# Reading a minibinder's interface with a CdiI immunity domain

The target is a CdiI immunity protein domain-containing protein from Alphaproteobacteria, and the sequence used may be just one domain of it. The binding site spans its N-terminal strand, a middle helix and its C-terminal helix. All structures and outcomes here are computational predictions, and none comes from an assay.

Target sequence: MKLYRDEHNDPRAEAEGDLAILAAYLESDVQEDKEAAIELLQFLERKHGERIGNAYSITFDDKYVSIEPLHDAEGVQKIGRNIFFQAVEAWIVFISD

Starting minibinder, 94 residues: SKKRKVYEIELSDDDDDMIDYYFDIIKKIEKVVEKNGDDEIKELLKEIKELIEKLKEKDEDEDDEILEEFQRKLVLLLIQISNMKVDDDDWKSD

Co-folded model of the target and the binder:
Amino acid sequence: MKLYRDEHNDPRAEAEGDLAILAAYLESDVQEDKEAAIELLQFLERKHGERIGNAYSITFDDKYVSIEPLHDAEGVQKIGRNIFFQAVEAWIVFISD
Amino acid sequence: SKKRKVYEIELSDDDDDMIDYYFDIIKKIEKVVEKNGDDEIKELLKEIKELIEKLKEKDEDEDDEILEEFQRKLVLLLIQISNMKVDDDDWKSD
């Protein structure tokens, strides 16, 4: 996964394959919101939670994080909990750097 | 000399690759903490570095308690990093 700031100084994420939705989620529904990012880690630890953002719905259970586009029901993707944890940690560090 | 930072991060569910990820992310955290961190944040980072070194030991592949403590402390550190003040002097600059 690649994290960078664009020409407008907005944080962006790029990833391939099944992680593409995770990258899209970070840049659209998390952005610079450090409190939201921390809340995602807390939902992950609790293995329970739901958040509806600008472009996606995200839910947490004991095995997966499920990311669903609000405008396209066909795009639901399940992400392993460890992968999601790593991605959000890296995002928090990046936007705090 | 370039202003733009790029993070290239390999995410993985494999145990050995996860440890490599954590060493990489800790290096990035060190740079952030060195700029703006107080003594409390720096002490917490030191504890986290000691835990990751224990996880690298070959004799303790199955030490889930150390991994759980490491992850908990890392979340605590990320909370403190998210609350850090960034350059108080910039507040008065035009």

Each round makes substitutions in the binder and compares the result with the current lead, the best design up to that point.

## The binder's first helix

Q: If leucine in place of Ile25 were adopted, would it be worth keeping for binding?

A: Yes, predicted binding improves, and this design becomes the current lead. Both side chains rest against the target's Ala90 and Val93, while binder Ile9 gains contact with target Leu3. Leucine branches farther from the backbone and generally suits helices better, which may help, though the contacts alone do not settle the cause.

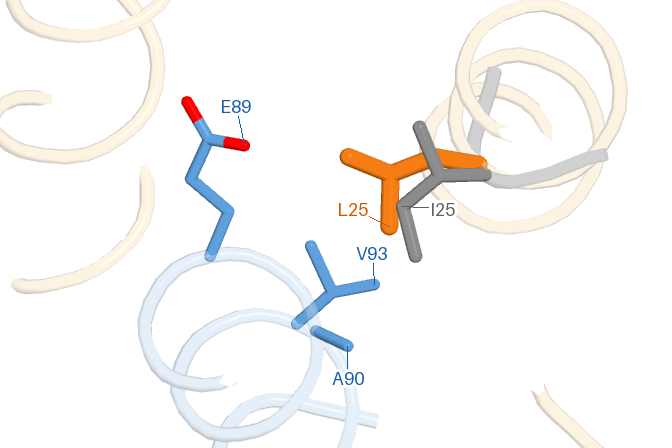
Leucine in place of Ile25 beside target Glu89, Ala90 and Val93, with the old side chain gray, the new one orange and target residues blue. In every panel, a dashed line is a polar contact in that particular model; the text counts only contacts that most of the models share.

Q: Does arginine in place of Lys35 make the association less stable?

A: No, predicted stability is about the same, and the lead stands. Lys35 has no lasting target contact, whereas arginine forms a salt bridge with target Asp97. Binder Lys5 loses its own bridge to that aspartate, so one charge pair apparently just replaces another.

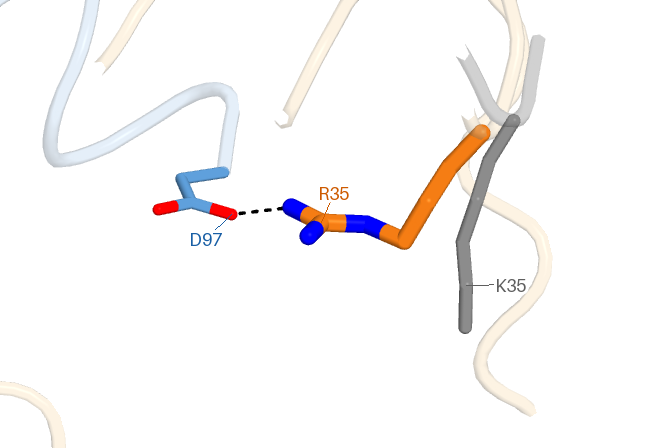
Arginine in place of Lys35, with target Asp97.

## The binder's strand and nearby helices

Q: What is the expected outcome of tryptophan in place of Tyr7, proline in place of Leu11 and phenylalanine in place of Leu25?

A: Probably greatly diminished binding, so the lead stays. Tryptophan keeps the backbone pairing with target Leu3 and the hydrophobic contacts, but loses tyrosine's hydrogen bond to Asp97. Proline gives up the target's Met1 and Ala87, and phenylalanine shifts from Ala90 toward Glu89. Any of these could contribute.

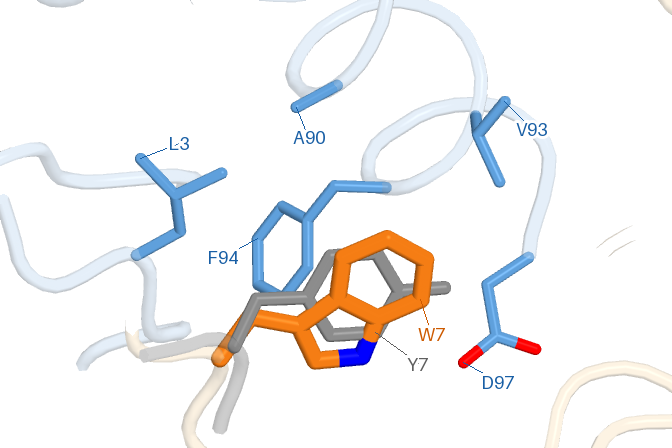
Tryptophan in place of Tyr7, with target Leu3, Ala90, Val93, Phe94 and Asp97.

Q: With valine in place of Ser12, lysine in place of Tyr22 and phenylalanine in place of Ile79, does the binder hold on any differently?

A: Yes, its predicted hold weakens, and the set is dropped. Valine retains the backbone hydrogen bond to target Gln86, and phenylalanine still meets Ile38. Lysine trades tyrosine's packing and hydrogen bond with target Glu89 for a salt bridge, which does not guarantee a gain because charged groups are costly to remove from water.

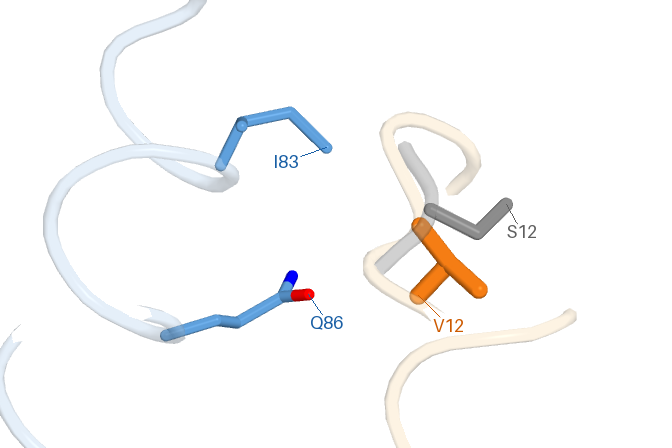
Valine in place of Ser12, with target Ile83 and Gln86.

Q: Would valine in place of Ile9, glutamine in place of Glu10 and phenylalanine in place of Leu25 be worth keeping?

A: No, predicted binding declines sharply. Positions 9 and 10 keep their contacts, but Phe25 again leaves target Ala90 for Glu89. Binder Tyr7 loses target Val93, and binder Lys5 loses Asp97. The ring may be too bulky here, although it is not tested alone.

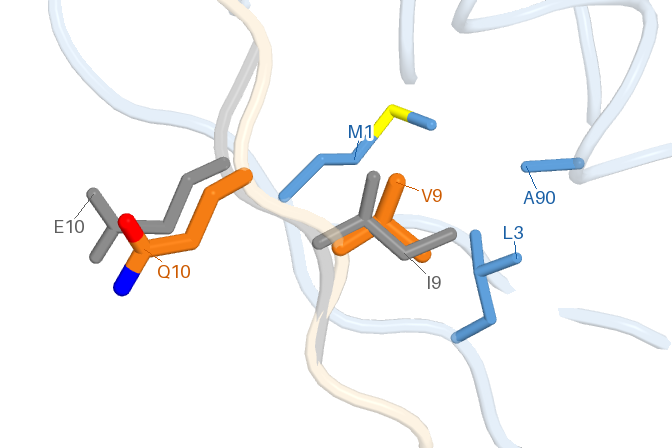
Valine in place of Ile9 and glutamine in place of Glu10, with target Met1, Leu3 and Ala90.

Q: Do methionine in place of Val6, isoleucine in place of Leu11 and isoleucine in place of Leu78 make the association less stable?

A: Yes, it is predicted to be less stable, and the lead is unchanged. Each new side chain keeps its predecessor's partners, and Ile78 also reaches target Val93. The contacts offer little explanation, though isoleucine's different branching may fit less comfortably.

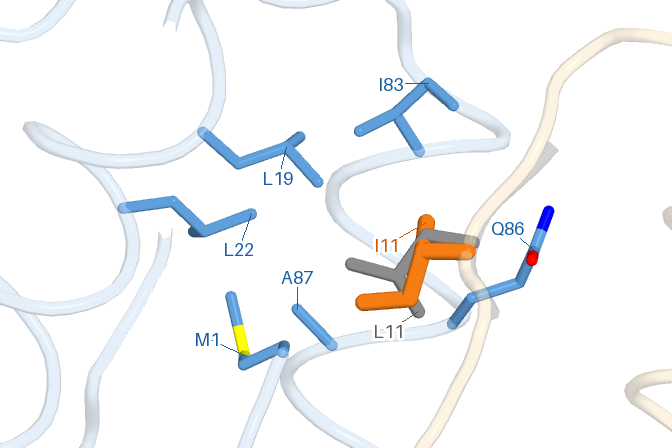
Isoleucine in place of Leu11, with target Met1, Leu19, Leu22, Ile83, Gln86 and Ala87.

Q: What is expected from lysine in place of Tyr7, valine in place of Leu25 and tyrosine in place of Leu74?

A: Probably much weaker binding, so none is kept. Lysine preserves only the backbone pairing, losing the ring's packing against target Leu3, Val93 and Phe94 and its hydrogen bond to Asp97. Valine loses Ala90 and Val93. Tyr74 gains target Phe85 and a hydrogen bond to Glu89, apparently too little to offset the lost hydrophobic cover.

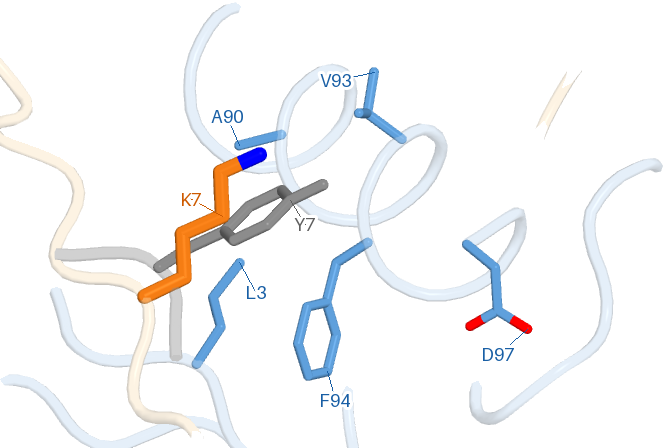
Lysine in place of Tyr7, with target Leu3, Ala90, Val93, Phe94 and Asp97.

Q: With alanine in place of Leu25, does the binder hold on any differently?

A: Not really; the predicted hold is much as before, and leucine stays. Alanine loses target Ala90 and Val93 and only grazes Glu89, while binder Tyr22 settles against target Phe85 and Gln86. Such rearrangement may compensate. Lost packing at position 25 therefore need not be costly by itself.

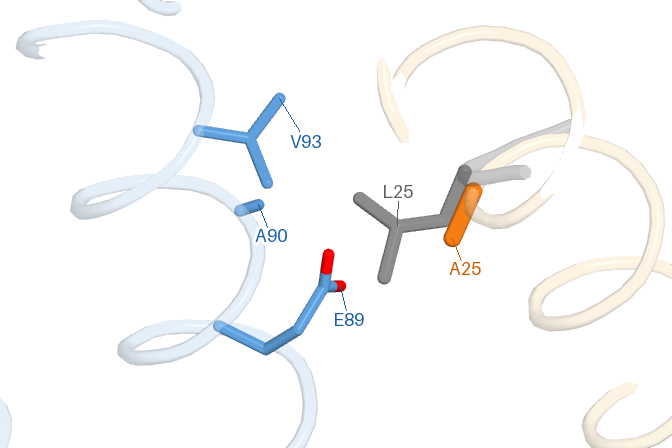
Alanine in place of Leu25, with target Glu89, Ala90 and Val93.

Q: Would arginine in place of Lys5, phenylalanine in place of Tyr7 and leucine in place of Ser82 be worth adopting?

A: Not especially; predicted binding barely changes, and the lead remains. Arginine loses the salt bridge to target Asp97. Phenylalanine loses the hydrogen bond to it but still covers Leu3, Val93 and Phe94. Leu82 newly reaches the target's Ala37 and Ile92, so gains and losses may cancel.

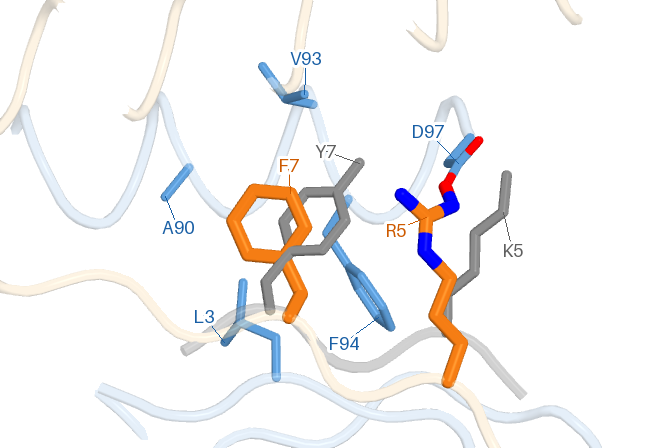
Phenylalanine in place of Tyr7 and arginine in place of Lys5, with target Leu3, Ala90, Val93, Phe94 and Asp97.

Q: Does leucine in place of Tyr7 make the association less stable?

A: Yes, predicted stability falls, and tyrosine stays. Leucine keeps target Leu3 and Phe94 but reaches neither Val93 nor Asp97. As the only substitution, it suggests that being hydrophobic is not enough here: the ring's reach, and perhaps its hydroxyl, matter.

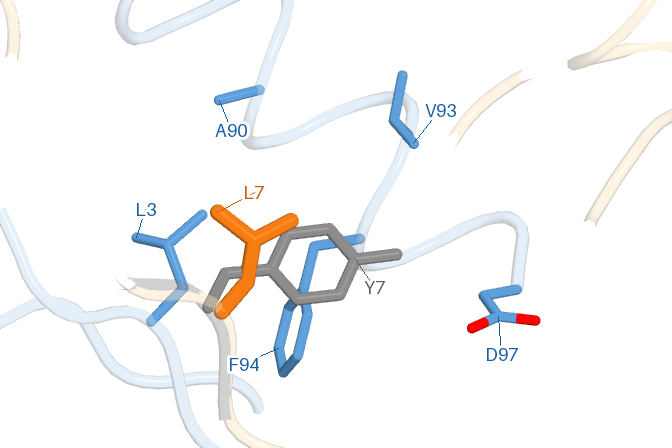
Leucine in place of Tyr7, with target Leu3, Ala90, Val93, Phe94 and Asp97.

Q: What is the expected outcome of alanine in place of Leu11, glutamate in place of Ser12 and isoleucine in place of Met18?

A: Probably diminished binding, leaving the lead as it is. Positions 12 and 18 keep their contacts with target Gln86 and Asn82, respectively. Alanine is too short to reach the target's Met1 and Ala87, a plausible but unisolated cause.

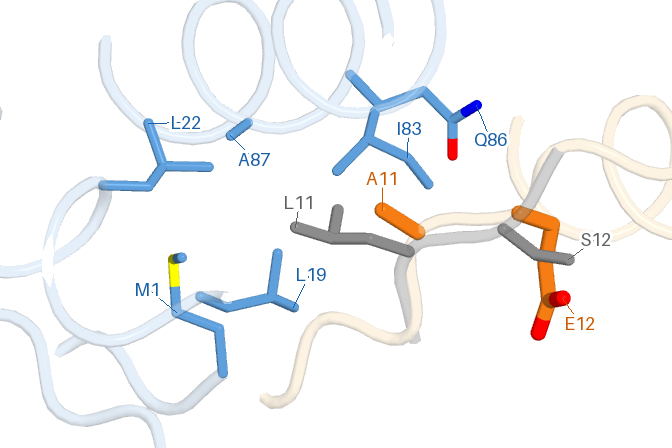
Alanine in place of Leu11 and glutamate in place of Ser12, with target Met1, Leu19, Leu22, Ile83, Gln86 and Ala87.

Q: With leucine in place of Tyr7, lysine in place of Tyr21 and tyrosine in place of Val75, does the hold change?

A: Yes, the model has it loosening greatly, and the set is discarded. Leu7 repeats its earlier losses. Lys21 gives up tyrosine's packing and hydrogen bond with target Gln86, while Tyr75 exchanges Glu45 and Phe85 for Gln42. The drop exceeds that of Leu7 alone, suggesting that one or both companions add harm.

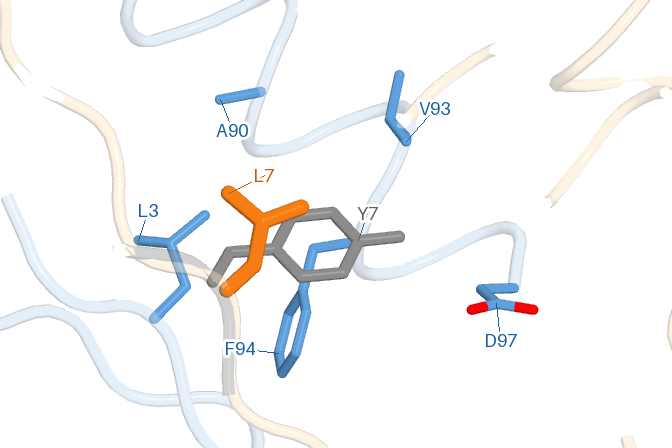
Leucine in place of Tyr7, with target Leu3, Ala90, Val93, Phe94 and Asp97.

Q: Would tryptophan in place of Lys5, leucine in place of Tyr7 and methionine in place of Glu8 be worth keeping?

A: No, predicted binding declines. Trp5 gains target Phe94 and Met8 gains Lys2, but positions 5 and 7 both let go of Asp97. The added packing does not appear to make up for the missing tyrosine.

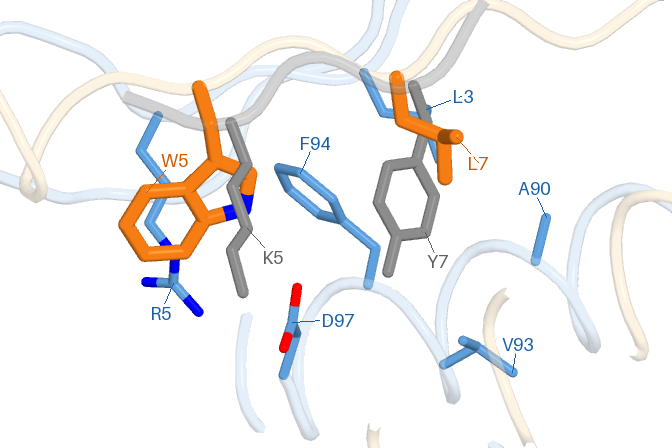
Leucine in place of Tyr7 and tryptophan in place of Lys5, with target Leu3, Arg5, Ala90, Val93, Phe94 and Asp97.

## The binder's third helix and loops

Q: Do arginine in place of Val6, glutamine in place of Met18 and leucine in place of Ser82 make the association less stable?

A: No, it is predicted to become more stable, and this design is now the current lead. Arg6 and Gln18 only brush the target, giving up packing with Lys2 and Asn82. Leu82 nestles against target Ala37, Ile38 and Ile92, with a backbone hydrogen bond to Lys34. Filling that hydrophobic patch is the likeliest benefit, though the substitutions arrive together.

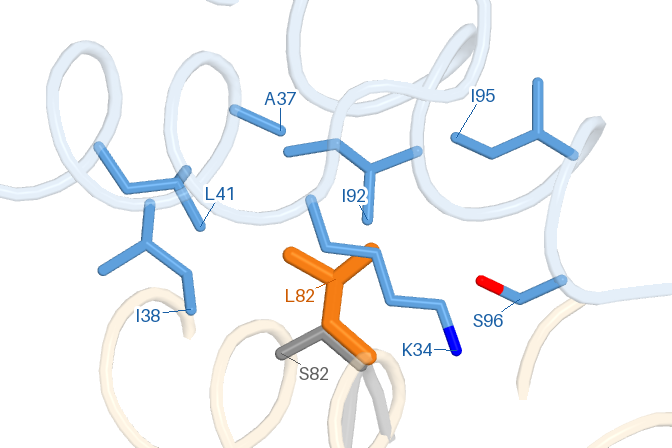
Leucine in place of Ser82, with target Lys34, Ala37, Ile38, Leu41, Ile92, Ile95 and Ser96.

Q: What is the expected outcome of glutamate in place of Leu82?

A: Probably greatly diminished binding, so leucine stays. Glutamate forms a salt bridge with target Lys34 but abandons Ala37, Ile38 and Ile92. This lone substitution suggests that a nonpolar patch is poorly served by a charge, even with a partner nearby.

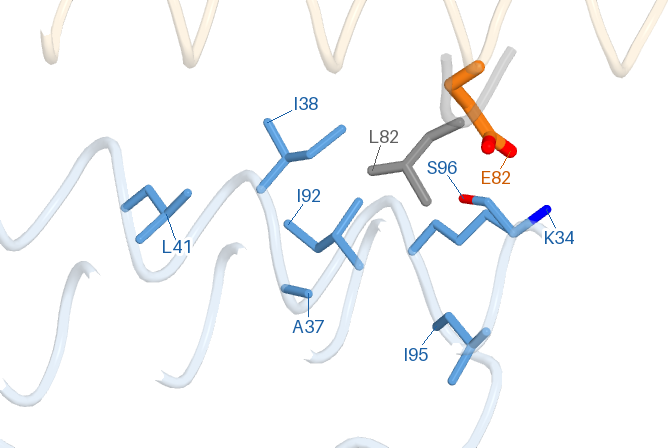
Glutamate in place of Leu82, with target Lys34, Ala37, Ile38, Leu41, Ile92, Ile95 and Ser96.

Q: With arginine in place of Lys5, methionine in place of Leu74 and arginine in place of Asn83, does the binder hold on any differently?

A: Not really; the predicted hold is the same, and the lead is retained. Positions 74 and 83 remain at the fringe, near target Glu89 and Ile38. Arg5 loses the salt bridge to target Asp97, which suggests that this bridge is dispensable.

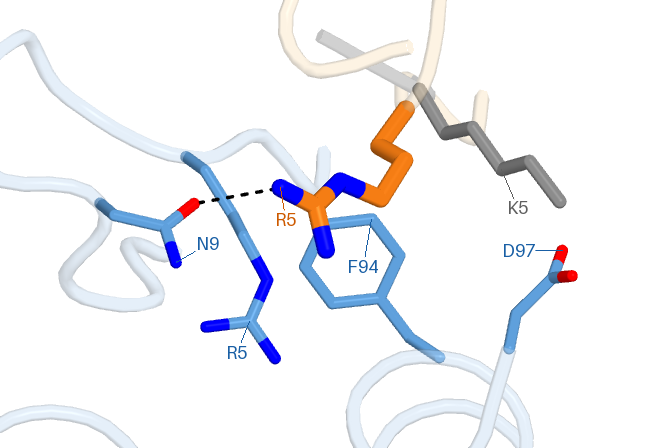
Arginine in place of Lys5, with target Arg5, Asn9, Phe94 and Asp97.

## The whole interface

The best design carries arginine in place of Val6, glutamine in place of Met18, leucine in place of Ile25 and leucine in place of Ser82. It is predicted to bind better than the starting design, and its interface is modelled with confidence.

Final sequence: SKKRKRYEIELSDDDDDQIDYYFDLIKKIEKVVEKNGDDEIKELLKEIKELIEKLKEKDEDEDDEILEEFQRKLVLLLIQILNMKVDDDDWKSD

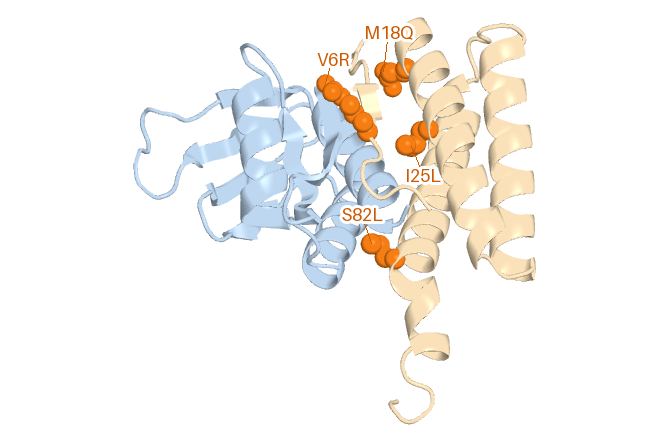
The final complex, with the target pale blue, the binder pale orange and side chains that differ from the start as orange spheres.

The predictions favor a binder strand that pairs with target Met1 and Leu3, carrying tyrosine at position 7 to cover Leu3, Val93 and Phe94 and hydrogen-bond to Asp97. Phenylalanine there may be tolerated, but leucine falls short. They also favor leucine at binder position 82, against target Ala37, Ile38 and Ile92, and leucine over isoleucine at 25, where alanine is tolerated too.

Evidence from combined substitutions, which is less certain, supports keeping binder Leu11 against target Met1 and Ala87, the binder's Tyr21 and Tyr22 beside target Gln86 and Glu89, and aliphatic side chains at 75, 78 and 79 along the target's middle helix. The predictions argue against glutamate at 82 and, more tentatively, lysine at 7 or a bulky ring at 25. None of the new salt bridges comes with a predicted gain, so well-fitted hydrophobic packing appears to be what this target rewards.